Designing a minibinder for a GerAC-like protein

The target is the spore germination GerAC-like C-terminal domain-containing protein from Paenibacillus endophyticus.

Target sequence: MVIVGSKLNYRFSKDNKSPKVTIHLTIKGEILDSMGIHFPTQEQRMIKDRFEKDLEKEGMDLFQIFIKEGIDPLGIGDFVRSKTRKWEGKVWKLEYQTLNVRLIVKVNLTETGIRK

Starting minibinder: MSEKARLPARGILIVPLFASNPDRAERFKEEIEKIKELSDEEKRALRKGVDRAERIAEAQRNQ

Structure prediction before any mutation:
Amino acid sequence: MVIVGSKLNYRFSKDNKSPKVTIHLTIKGEILDSMGIHFPTQEQRMIKDRFEKDLEKEGMDLFQIFIKEGIDPLGIGDFVRSKTRKWEGKVWKLEYQTLNVRLIVKVNLTETGIRK
Amino acid sequence: MSEKARLPARGILIVPLFASNPDRAERFKEEIEKIKELSDEEKRALRKGVDRAERIAEAQRNQ
């Protein structure tokens, strides 16, 4: 599988307790010719699902590192600010350290001809 | 050993995380170097993922 594109969509939920951000990562993948063999749809789905779950697990670990280091490479803070009327930076800095982040990965596979 | 045998999933994950956001990819390169929790090898994996993300973003713009 070759990654040819992606899309990130953030969802913000705010309740009385703490903010929660869900990150939807959609990956566009292409299946290159695997010795000319067409994989059955069920096997492709199983491989896709496993890849999605592996990436979700690694993403959760990576995001904990970002939070611990106090960095925000994905711009989650900018997104939350755009959705918050009374946003304050120093409040957000504290909330970020305990932010409930969920990563959901969706892989869209296309079977295309042989690519170089 | 296992680190040398294959790129950690973190490096693979970085590719799609930044492929649609190359502006943040450039900023992240600087932040990688400051992450104390990561070994030099892990930082290298993240940098490779960012570089690949930028190539994908550029290729998509040429469509």

Every structure and change in binding described here comes from prediction, not measurement.

What happens when the starting design, our first template, receives V15F? The edit is expected to reduce affinity greatly. In binder helix 1, V15 rests against target I3, whereas F15 meets target G59, L62, F66 and L74 in a shifted pose. The ring probably cannot fit where valine sits.

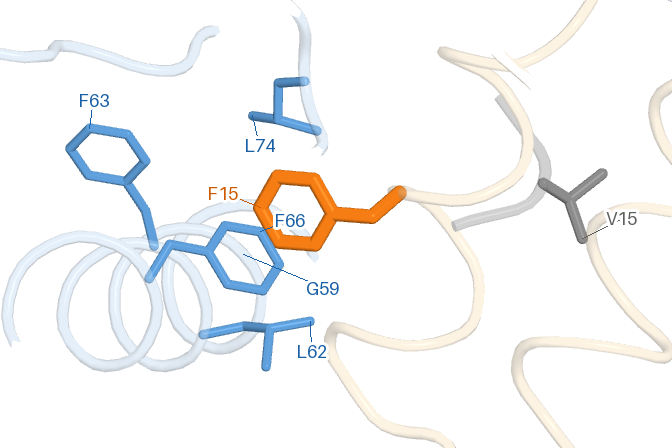
V15F near target G59, L62, F66 and L74, with the old binder laid onto the new pose, the old side chain gray, the new one orange and target residues blue. Each close-up shows one of several predicted models, with close polar atoms joined by dashes; the description keeps to bonds found in a majority of the models.

How does F18Y/A19E/S20I/L38F fare? It comes out far behind in the prediction. Binder F18 loses its purely hydrophobic character beside target P73 and L74, while the other edits alter loop residues that only graze the target. The variant cannot be placed reliably, so the cause stays open.

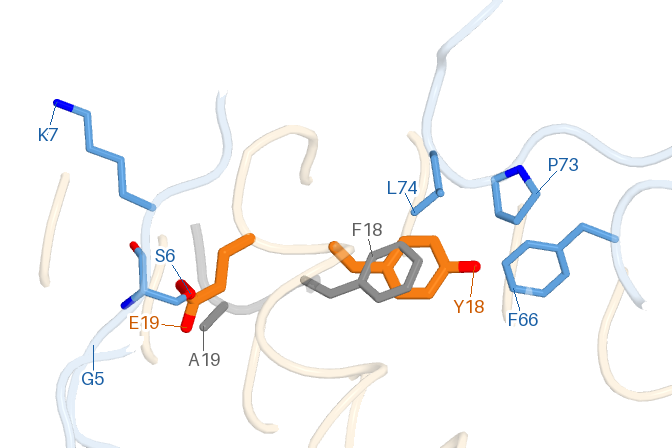
A19E and F18Y near target S6, F66, P73 and L74.

What about R24Q/F28Y/I35L/I56R? It underperforms badly in silico, with no dependable pose. Binder R24 gives up the charge that pairs with target D78, and I56, beside target I3, becomes charged. Either could hurt, as could altering binder F28 and I35 along the target's loop.

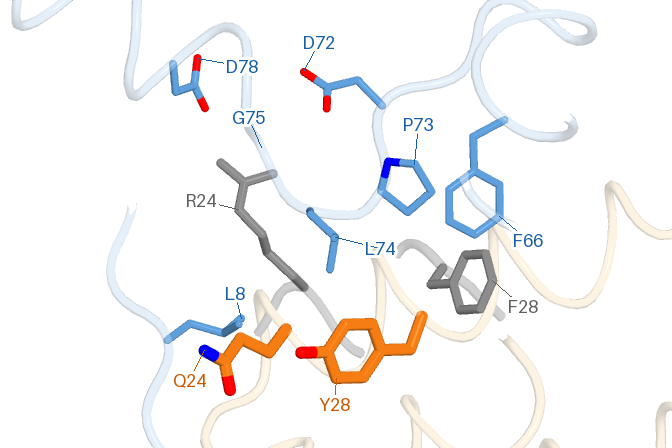
R24Q and F28Y, laid onto the earlier design's pose, near target F66, P73, L74 and D78.

How does a binder loop take E37I? This step comes out behind in the prediction. Glutamate forms a salt bridge with target K68 but lies near the like-charged target E69; isoleucine leans on target I65 instead. The bridge may be worth more than relief from repulsion, although helix 1 also loses contacts.

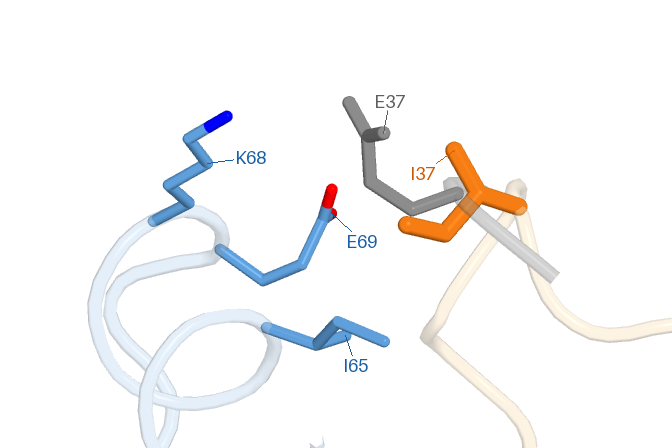
E37I with target I65, K68 and E69.

What would you expect from P16R/A19R/L38H/Q60M? Predicted affinity falls steeply. Binder P16 nestles among target I3, L25 and I27, an unlikely home for a long, charged arginine. The other positions are peripheral, but without a trustworthy pose, blaming P16R remains an inference.

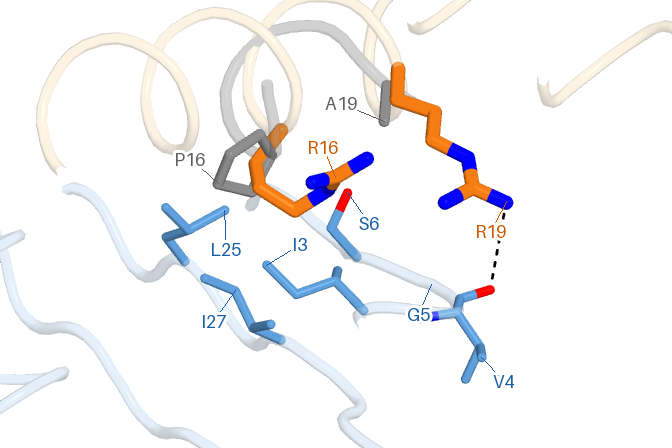
P16R and A19R near target I3, S6, L25 and I27.

And F18A on its own? It is expected to reduce affinity. The binder's ring covers target P73 and L74, while alanine finds no lasting partner. The pose moves, and binder P16 loses its backbone hydrogen bond to target S6, suggesting that the ring helps seat helix 1.

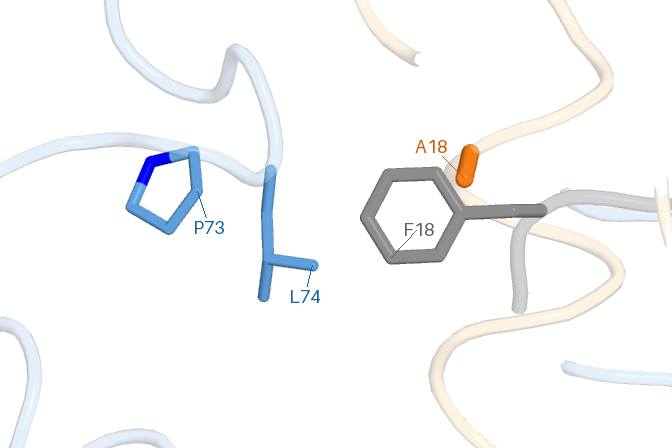
F18A beside target P73 and L74.

Where does V15L/A19H/R24Y/K36S land? Far behind in the prediction, without a settled pose. Tyrosine cannot keep binder R24's salt bridge to target D78, and leucine enlarges binder V15 beside target I3. Binder K36 bonds to target E69 through its backbone, which serine could also do. No edit is isolated.

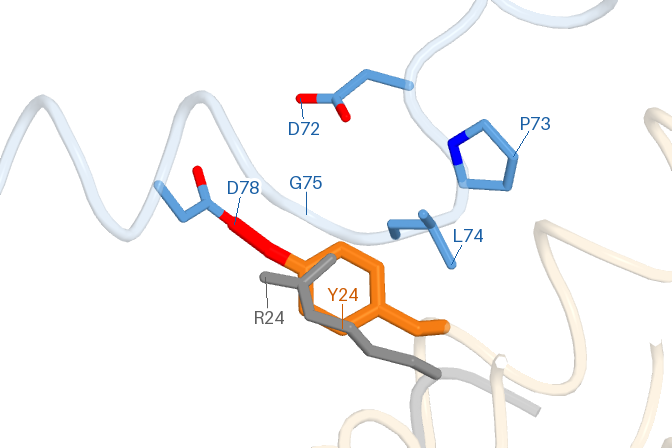
R24Y near target P73, L74, G75 and D78.

What follows from F28V/I56L? A large loss of predicted affinity, and no reliable placement. Binder F28 lies against target F66 and P73, and binder I56 against target I3. Both replacements remain hydrophobic, so size or shape probably matters at one or both sites.

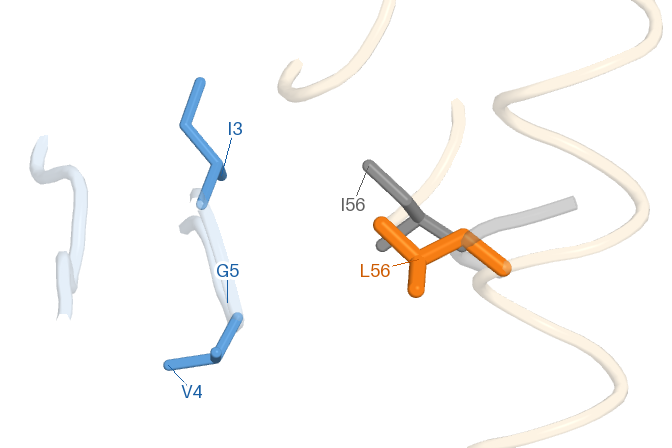
I56L beside target I3, V4 and G5.

How does L13Y/I56E compare with the template? It strongly underperforms in silico. Binder L13 and I56 meet target L55 and I3 respectively, greasy partners that may suit neither a bulky phenol nor a charge. The new pose is too uncertain to check this.

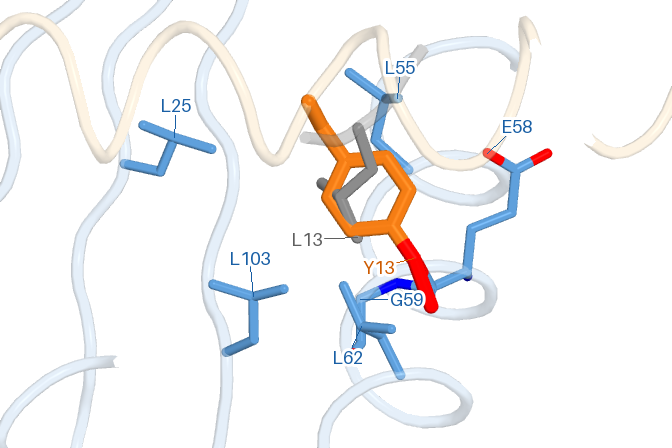
L13Y among target L25, L55, E58 and L62.

What does S20H/R24I do? It is expected to enhance affinity, and becomes the template. Binder S20 only brushes the target's strand, whereas histidine lies against target G5 and hydrogen-bonds to target S6. Binder I24 keeps contact with target L74 but cannot bridge to D78. The pose also shifts, bringing the backbone of binder I12 and L13 to target E58, so the gain may have several sources.

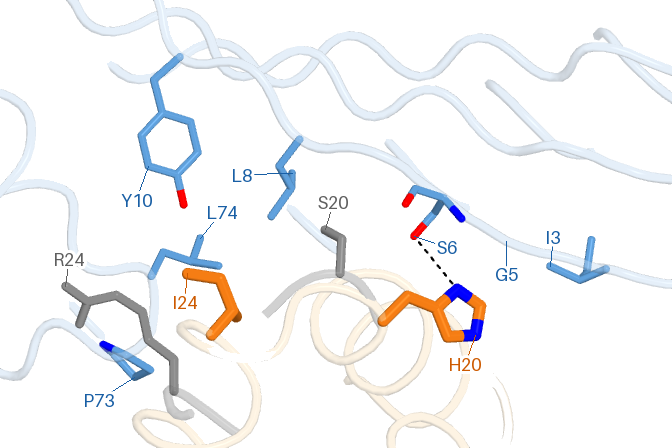
R24I and S20H near target G5, S6, P73 and L74.

From here, what of R10L/N21S/E33P/E37L? It comes out far behind in the prediction. Binder L10 gains contact with target F51 and L55, and L37 removes a like charge near target E69, but the backbone bonds to target E58 disappear. Binder S21 and P33 have no steady partners, though proline may disrupt helix 2. Added contacts do not guarantee a gain.

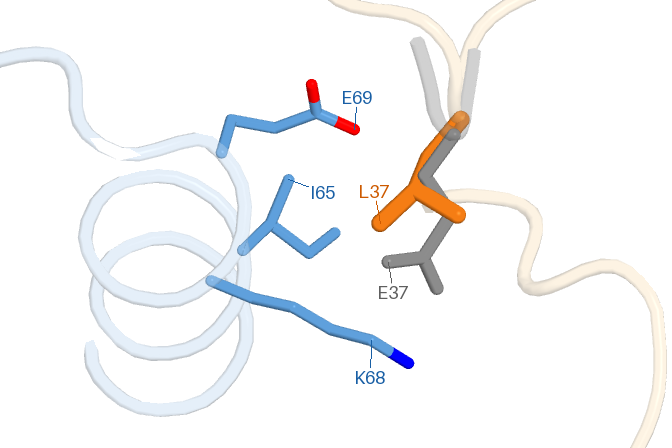
E37L with target I65, K68 and E69.

Which way does A9I/H20Q/E31T/Q60N go? It outperforms the template in silico and replaces it. Binder Q20 and N60 preserve hydrogen bonds to the backbone of target S6 and V4. Binder T31 loses target I71, I9 has no regular partner, and the backbone of binder G11 gains a bond to target E58. These contacts do not clearly explain the improvement.

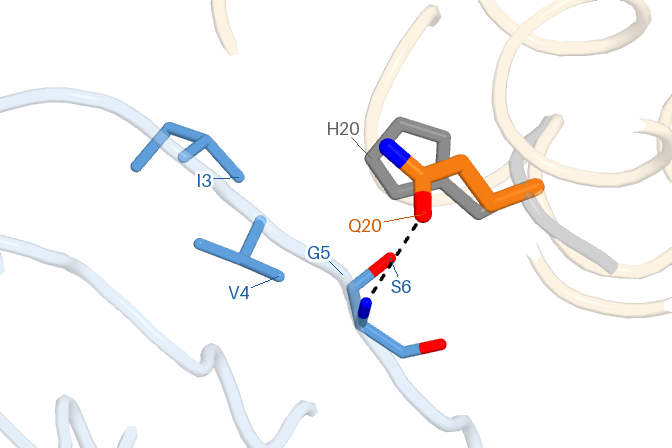
H20Q beside target I3, V4, G5 and S6.

Does L38I make a difference? It is expected to reduce affinity. Neither side chain holds a contact with the target, and neighboring binder I35 and K36 actually gain contact with target E69. The interface offers no explanation.

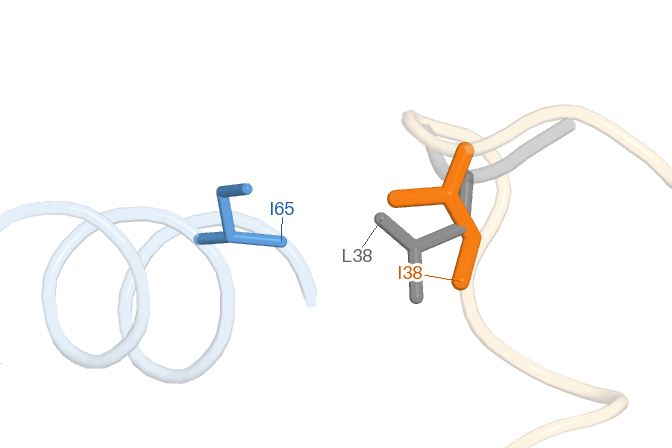
L38I near target I65.

What about F18M/Q20H/R27N/N60I? This step falls far behind in the prediction and yields no credible pose. In this template, binder F18 sits among target L8, L25, L74 and L103, binder R27 pairs with target D78, and binder N60 bonds to target V4. Losing the ring, the charge or the amide could each contribute.

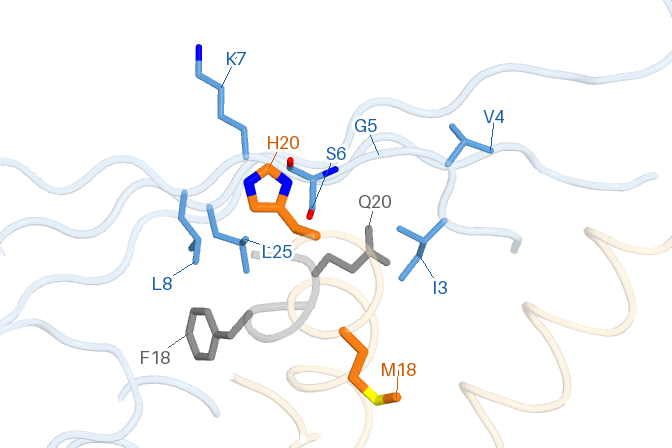
Q20H and F18M near target G5, S6, L8 and L25.

And if the edits are G11R/Q20H? Modelled affinity drops sharply. Histidine keeps glutamine's hydrogen bond to target S6 and adds to that contact. Binder R11, however, reaches target I65, and binder positions 11 and 12 lose their backbone bonds to target E58. Since H20 served an earlier template, G11R is the likelier cause.

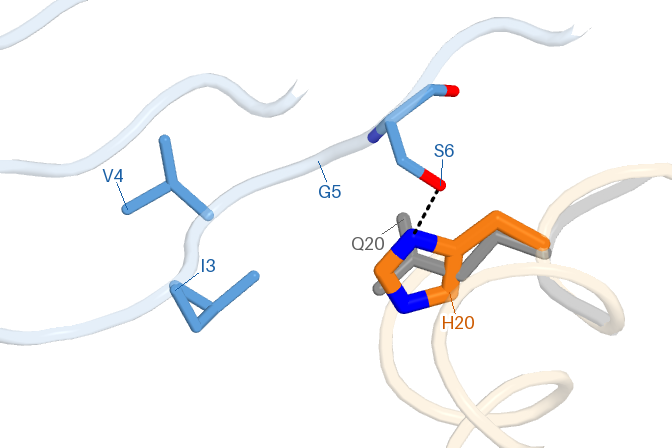
Q20H beside target I3, V4, G5 and S6.

How does I12S/P16A/I24R/T31Q turn out? It comes out ahead in the prediction and is carried forward. In a shifted pose, binder A16 meets target L25 and I27 and bonds through its backbone to target S6, where the template's proline had no stable contact. Binder S12 trades target E58 for F51, R24 hydrogen-bonds to the backbone of target L74, and Q31 reaches target I71. Binder R6 also gains salt bridges to target E58 and D61. The benefit may lie in this overall reseating.

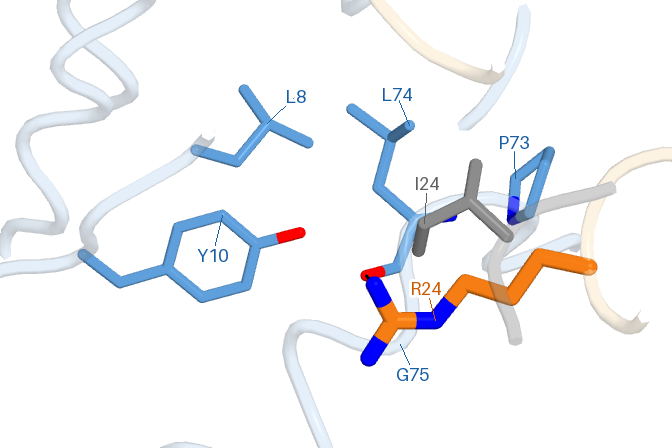
I24R near target L8, Y10, P73, L74 and G75.

What does P8R bring to helix 1? It outperforms in silico and becomes the template. Neither residue engages the target steadily. Elsewhere, binder I35 gains target F66 while binder R6 loses its bridge to target D61. Removing proline might steady the helix, but the contacts do not settle the reason.

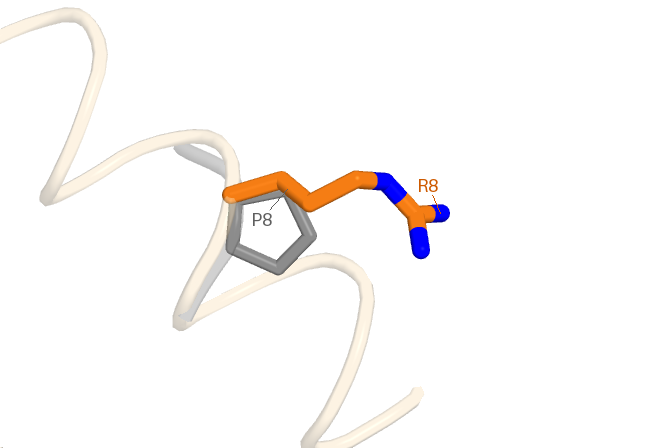
P8R, with no target residue close enough to be drawn.

What comes of R6E/S12I/A16P/Q20G? It is expected to reduce affinity greatly. Binder E6 turns a salt bridge with target E58 into a meeting of like charges, and G20 gives up glutamine's hold on target S6 and L8. Binder I12 and P16 retain their positions' contacts, making the other edits more plausible causes.

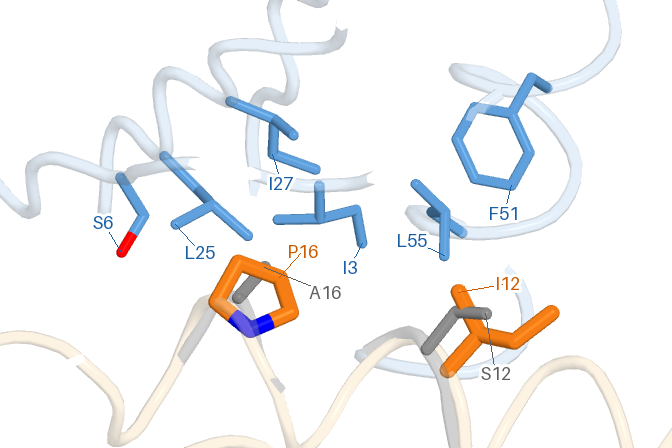
A16P and S12I near target I3, S6, L25, I27 and F51.

The best design is therefore the template that gained P8R, far ahead of the start in the prediction. Its net edits are P8R/A9I/I12S/P16A/S20Q/E31Q/Q60N.

Final sequence: MSEKARLRIRGSLIVALFAQNPDRAERFKEQIEKIKELSDEEKRALRKGVDRAERIAEANRNQ

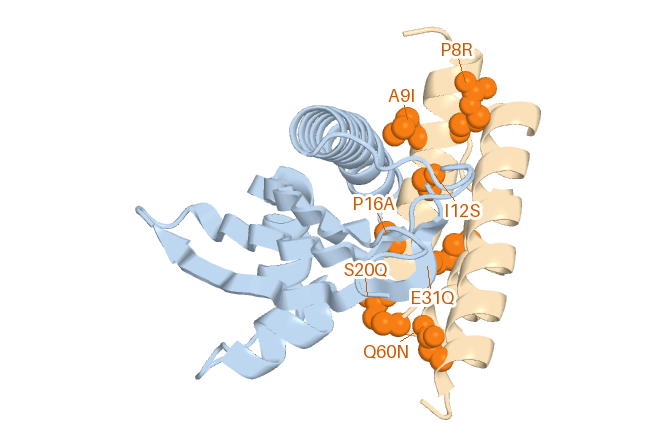
The whole final complex, with the target pale blue, the binder pale orange and side chains that differ from the start as orange spheres.

So what does this target want? The predictions favor a hydrophobic face on binder helix 1: I9 and L13 against the target helix around L55, a compact V15 against target I3, a small residue at 16 against target L25 and I27, and L17 against target F63 and L74. They favor aromatic F18 and F28 around target P73, with isoleucines at binder 35 and 56 meeting target I71 and I3.

Around that core, the favored design supplies polar partners: binder R6 and R10 for target E58, E37 for target K68, and hydrogen-bonding side chains at binder 20, 24 and 60 for target S6, L74 and V4. Single edits support arginine over proline at binder 8, and argue against phenylalanine at 15, alanine at 18 and isoleucine at 37 or 38. Combined edits suggest, less firmly, avoiding charge at binder 16 or 56, an acid at 6, bulk at 11 and proline within helix 2.